The target is a bacterial transcriptional regulator of the HxlR family. Its binding site spans a helical face rich in basic side chains, the neighboring strands and a loop with exposed hydrophobic residues. The binder is a 123-residue nanobody.

Target sequence: MRKEPLCEEIAGEGCGLKKVLNIIGGKWKIMILCVIDNNEVARYGDLRRSVYGITNTMLAQSLKDLETDGLVCRTQYDEMPVRVEYTLTEKAKSLIPILLQLKKWGEENL

Starting nanobody: EVQLVESGGGVVQPGRSLRLSCAASGFTFSLNEFHWVRQAPGKGLEWIGNIDVVSDTYYNPSLKSLVTISRDDSTNTLYLQMNSLRAEDTAIYYCARIDYDDPNYIDYQFTSWGKGTLVTVSS

All structures and binding effects here come from computation rather than measurement. Residues are numbered sequentially along each chain, without an antibody scheme, and belong to the nanobody unless assigned to the target. Each variant is built on the running best and compared with it.

## Variant 1: Y108I

In CDR3, Y108 lies against target R43 and R83 and hydrogen-bonds to the backbone of target V84. The predicted verdict on Y108I is reduced binding. No reliable bound structure emerges, but isoleucine cannot form that side-chain hydrogen bond and probably offers the arginines little in exchange.

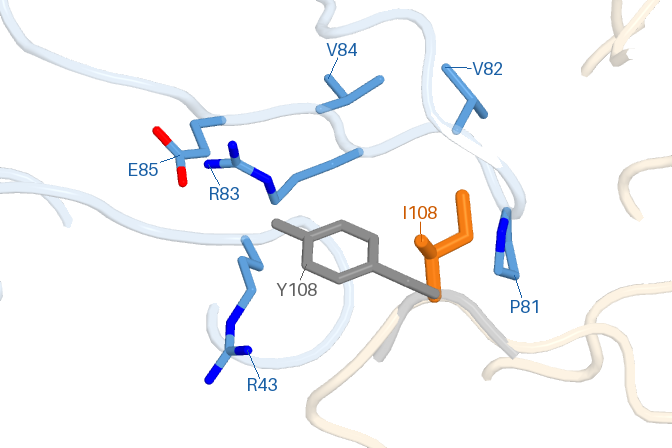
Y108I is laid onto the earlier pose, with the old side chain gray, the new one orange and target residues including R43, R83 and V84 blue. In every panel, a dashed line is a polar contact in that particular model; the description keeps to bonds found in a majority of the models.

## Variant 2: D56N+Y58R

In CDR2, D56 touches target K64 and Y58 rests against target R74. Modelled binding after D56N+Y58R is on par with the running best, which stays. N56 keeps its contact, while R58 forms a salt bridge with target E67 but sits near target K64 and R74. Attraction and repulsion may roughly cancel.

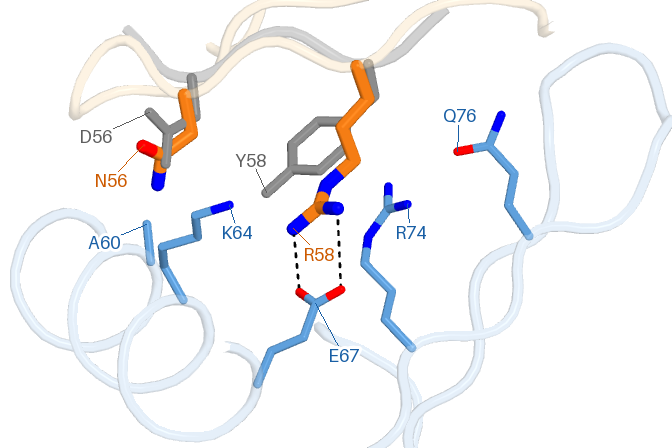
D56N+Y58R is shown with target K64, E67 and R74.

## Variant 3: Y100L

Y100 in CDR3 leans on target Y44. Y100L is predicted to make the nanobody less sticky toward the target. Its placement is uncertain, though leucine plausibly makes a poorer partner for a tyrosine than another broad, flat ring does.

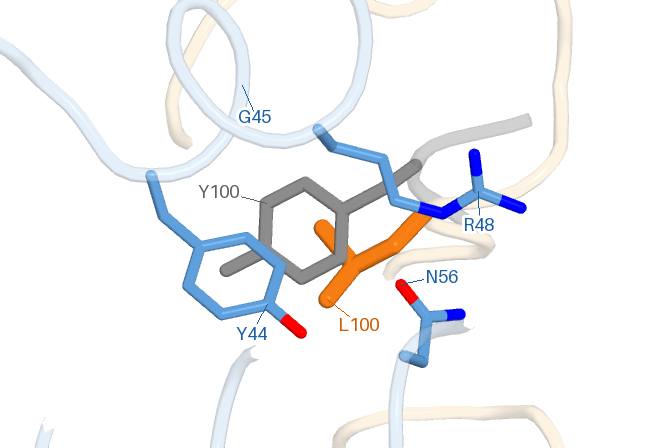
Y100L is shown with target Y44, G45 and R48.

## Variant 4: Q109M

Q109 in CDR3 only grazes target P81. The Q109M variant is expected to keep the affinity of the running best, and is not adopted. Methionine finds no lasting partner, suggesting a peripheral position, and a new hydrogen bond from Y108 to target R43 brings no evident gain.

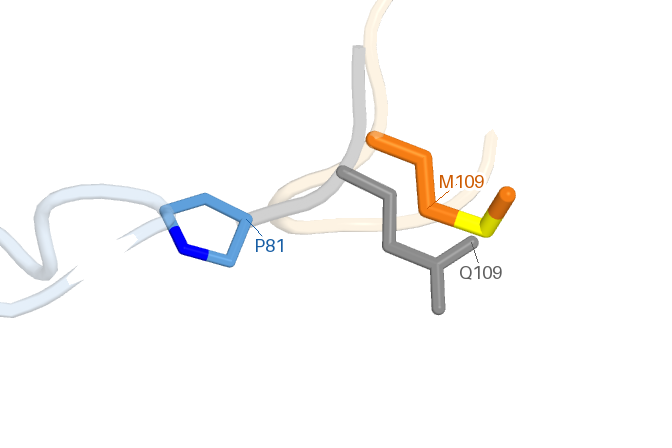
Q109M is shown beside target P81.

## Variant 5: Y105H+D107F

In CDR3, Y105 skims target G45 and R49, while D107 forms a salt bridge with target R43 close to the like-charged target D46. For predicted binding, Y105H+D107F is strongly detrimental. The complex cannot be placed reliably. Trading a charge pair for a bulky ring could be costly, but either mutation may be responsible.

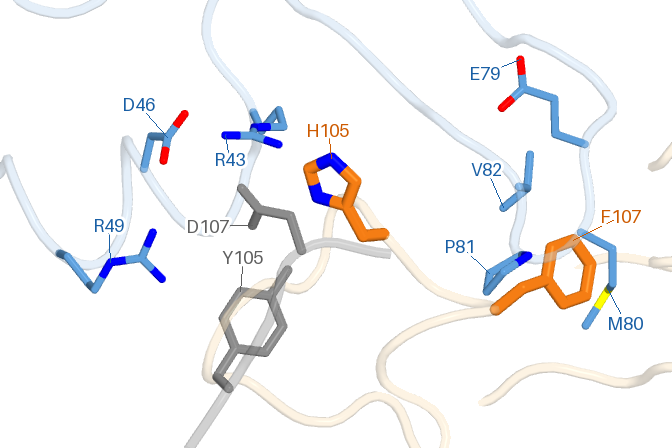
Y105H+D107F is laid onto the earlier pose near target R43, D46 and R49.

## Variant 6: D52E

D52 in CDR2 has no stable contact with the target. In mutant D52E, computed binding is diminished. There is no dependable pose to explain why. Since the charge is unchanged, the extra length may fit this part of the loop poorly.

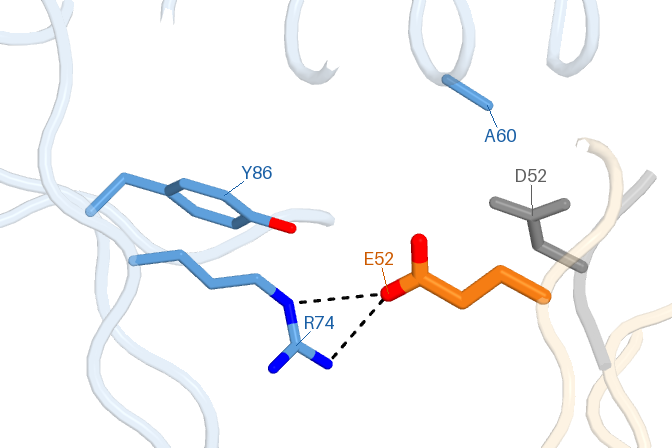
D52E is shown with target A60, R74 and Y86.

## Variant 7: V54F

V54 in CDR2 sits against target A60, on a helix. The predicted verdict on V54F is greatly reduced binding. No trustworthy pose results; a likely explanation is that the helix lies too close to leave room for a phenyl ring.

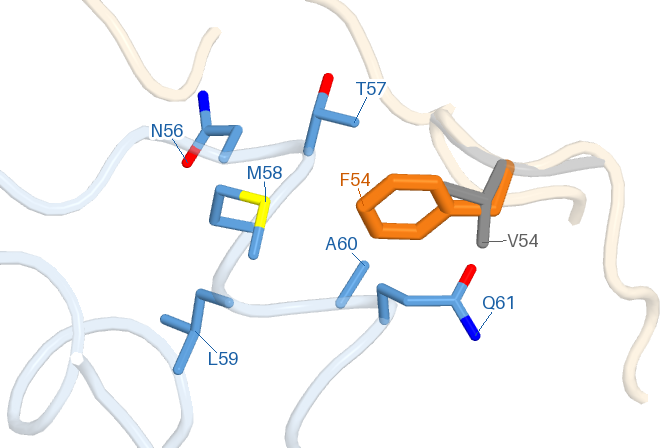
V54F is laid onto the earlier pose beside target T57, A60 and Q61.

## Variant 8: Y59H+D101G

Y59 in CDR2 makes a backbone hydrogen bond to target Q76, and D101 in CDR3 forms a salt bridge with target R48. Modelled binding after Y59H+D101G is far worse than that of the running best. The bound arrangement is unresolved. Histidine could keep a backbone bond, whereas glycine cannot keep a salt bridge, so D101G is the likelier cause, although it is not tested alone.

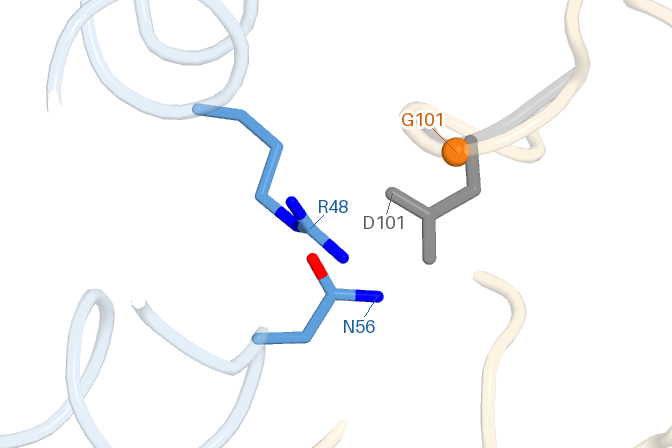
D101G is shown with target R48 and N56.

## Variant 9: Y108D

The running best is still the starting design, with Y108 contacting target R43, R83 and V84. Y108D renders the nanobody stickier in the prediction and is carried forward. D108 forms a salt bridge with target R43, and D101 gains a hydrogen bond to target N56. Unlike isoleucine, aspartate offers this basic patch a complementary charge, which seems to outweigh the loss of the ring.

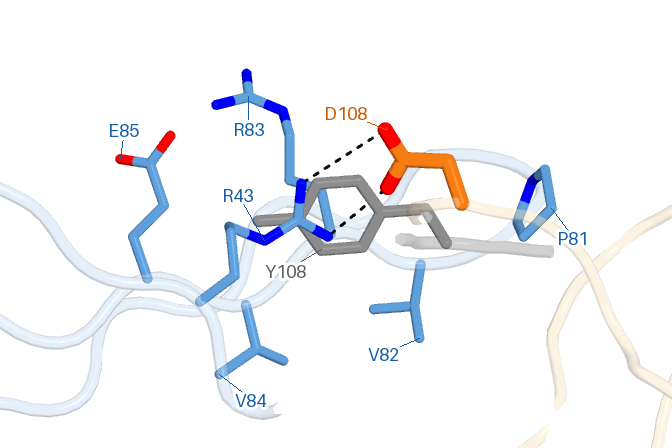
Y108D is shown with target R43, R83 and V84.

## Variant 10: L31Y+F110W

L31 in CDR1 brushes target N56, and F110 in CDR3 covers target M80 and P81. The L31Y+F110W variant is expected to match the affinity of the running best, which stays. Both new residues keep the old partners, while Y59, P61 and W113 lose contacts. The larger rings appear to bring no net advantage.

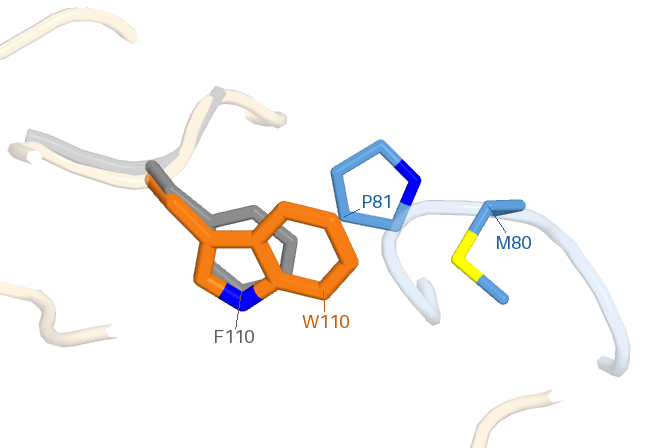
F110W is shown against target M80 and P81.

## Variant 11: L31D

L31, with its glancing contact to target N56, now changes alone. For computed binding, L31D is beneficial, and it joins Y108D in the running best. D31 still hardly reaches the target, though V54 gains a contact with target T57. Direct contacts explain little here; added negative charge may suit the basic site from a distance.

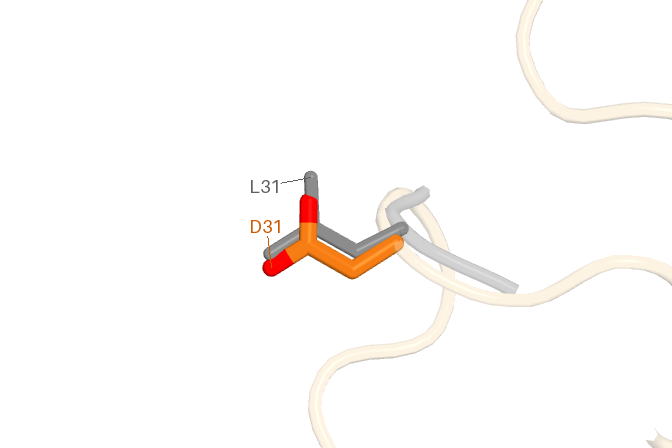
L31D is shown with no target residue close enough to draw.

## Variant 12: V53M+D56L

V53 in CDR2 touches target N56, and D56 by now has a salt bridge with target K64. In mutant V53M+D56L, predicted binding is preserved, and neither mutation is kept. M53 extends to target Y44 and A60, while L56 touches the lysine without a charge pair. Broader packing may offset the loss of that bridge and of several contacts elsewhere.

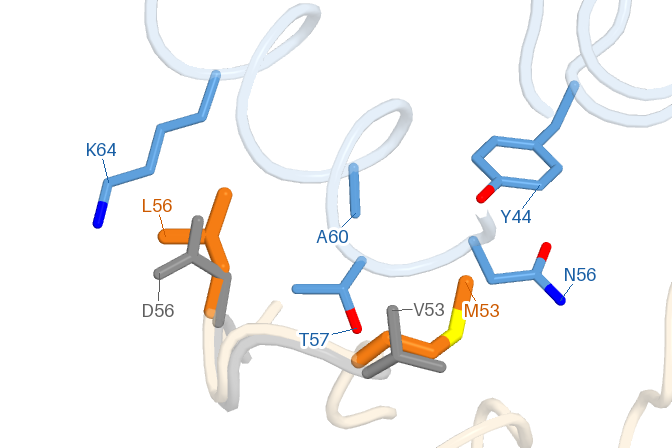
V53M+D56L is shown with target Y44, N56, A60 and K64.

## Variant 13: D52N

In the running best, D52 just reaches target A60. The predicted verdict on D52N is improved binding, so it is retained. The contacts are unchanged and do not explain the gain. Together with D52E, this suggests a preference for a short, neutral side chain, perhaps because it gives up surrounding water more easily.

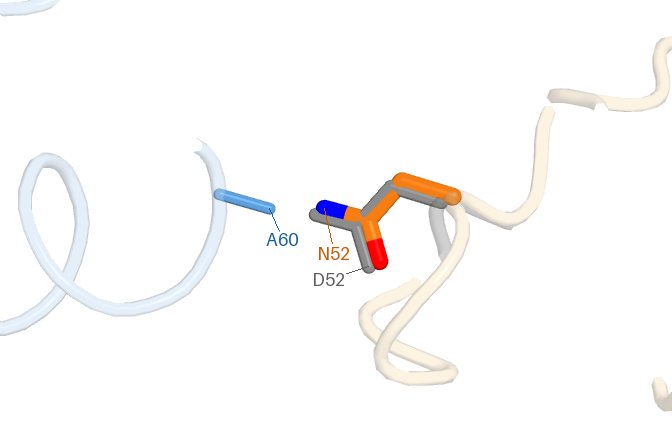
D52N is shown beside target A60.

## Variant 14: Y100L+D101L

Y100 rests on target Y44 and G45, while D101 bonds with target R48 and N56. Computed binding after Y100L+D101L is far worse than that of the running best. L100 touches target Y44 and N56, but L101 only skims the aspartate's partners. Losing those polar bonds probably compounds the penalty seen with Y100L alone.

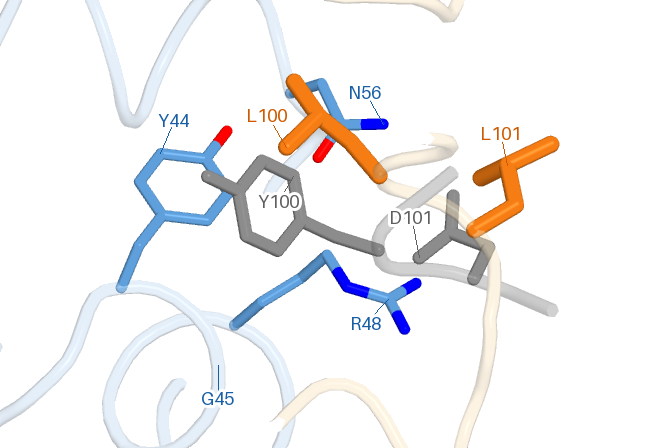
Y100L+D101L is shown with target Y44, G45, R48 and N56.

## Variant 15: Y58R+D107Q

Y58 lies against target R74, and D107 touches target R43 near target D46. Y58R+D107Q makes the modelled nanobody stickier, and both mutations are carried forward. R58 forms a salt bridge with target E67 despite the nearby target R74. Q107 keeps its contact without repelling target D46, while D56, Y59 and P61 lose interactions. Since Y58R brings no gain alongside D56N, relief at position 107 may matter, but neither mutation is isolated.

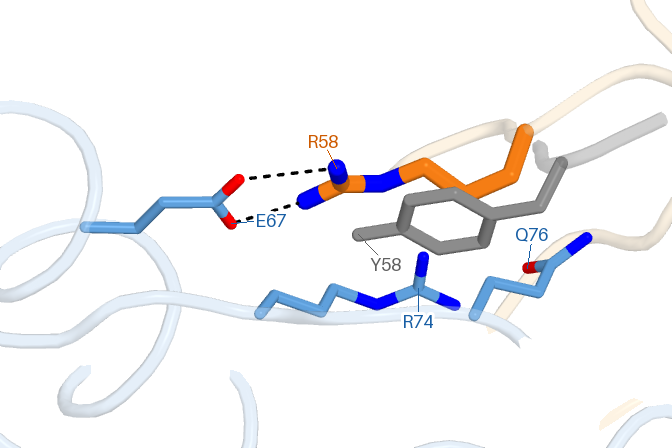
Y58R is shown with target E67, R74 and Q76.

## Variant 16: D101Y

D101 holds target R48 through a salt bridge and target N56 through a hydrogen bond. The D101Y variant is expected to lose much of its affinity. No convincing complex emerges. As with the glycine and leucine variants, the missing carboxylate is a plausible cause, and the ring may add crowding.

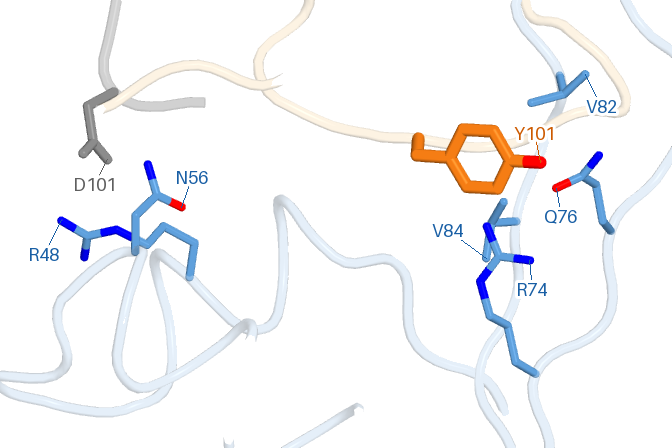
D101Y is laid onto the earlier pose near target R48 and N56.

## Variant 17: Y100M

Y100 lies across target Y44 and G45. For predicted binding, Y100M is strongly detrimental. M100 keeps only the contact with target Y44, and new hydrogen bonds from Q107 to target R43 and D46 do not compensate. Like leucine, methionine suggests that hydrophobicity alone cannot replace the shape of tyrosine.

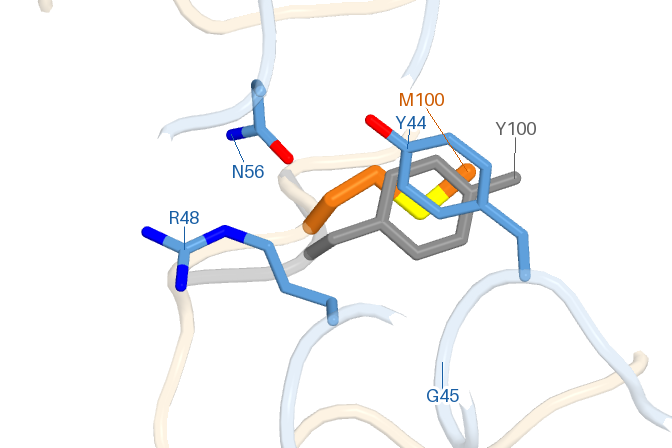
Y100M is shown with target Y44 and G45.

## Variant 18: R58S+D108E

R58 pairs with target E67, and D108 with target R43. In mutant R58S+D108E, modelled binding is diminished. E108 keeps its salt bridge, whereas S58 gives up the other for a hydrogen bond to target R74. That exchange is the likelier cause, though the longer acid could also contribute.

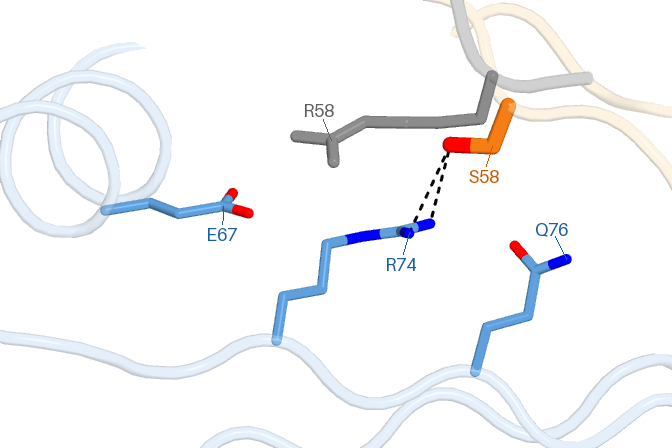
R58S is shown with target E67, R74 and Q76.

## Variant 19: D56W

D56 now touches target K64 without a salt bridge. The predicted verdict on D56W is reduced binding. W56 reaches both target K64 and E67, but covering charged groups with a large, mostly nonpolar ring may cost more than the added contact returns.

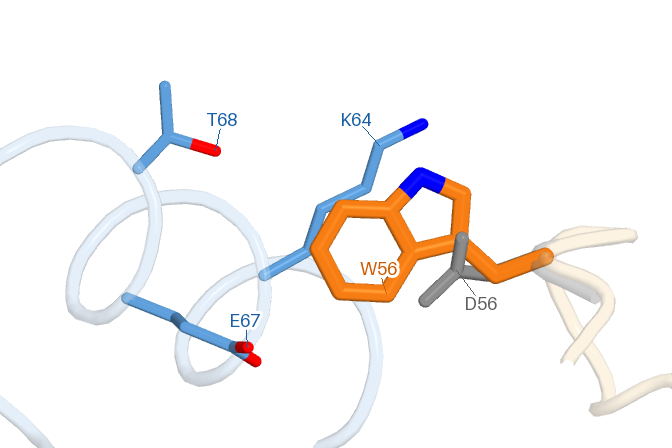
D56W is shown with target K64, E67 and T68.

## The resulting design

The overall best is variant 15, which carries L31D+D52N+Y58R+D107Q+Y108D. It is predicted to bind far better than the starting design, with a confidently modelled interface.

Final nanobody: EVQLVESGGGVVQPGRSLRLSCAASGFTFSDNEFHWVRQAPGKGLEWIGNINVVSDTRYNPSLKSLVTISRDDSTNTLYLQMNSLRAEDTAIYYCARIDYDDPNYIQDQFTSWGKGTLVTVSS

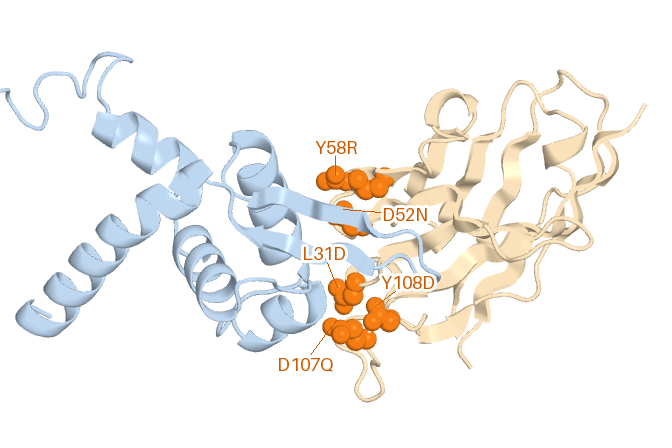
The final complex shows the target in pale blue and the nanobody in pale orange, with side chains that differ from the start as orange spheres.

## What this target wants

The predictions favor a CDR3 with tyrosine at 100 against target Y44 and G45, and aspartates at 101 and 108 paired with target R48 and R43, respectively. Charge is best matched locally, since this basic site also has acids: arginine at 58, facing target E67, is favored in combination with neutral glutamine at 107, near target D46. At the margins, aspartate at 31 and asparagine at 52 are preferred, for less clear reasons.

Nonpolar packing completes the modelled interface. A compact V54 meets the helix around target A60, while F110 and framework residues V37, L45 and W47 gather around the target loop from M80 to V82, although those framework positions are untested.

The predictions argue against aliphatic replacements at 100, removing the acid at 101, isoleucine at 108, a longer acid at 52, and bulky rings at 54 or 56. They favor matching local shape and charge over simply adding contact surface.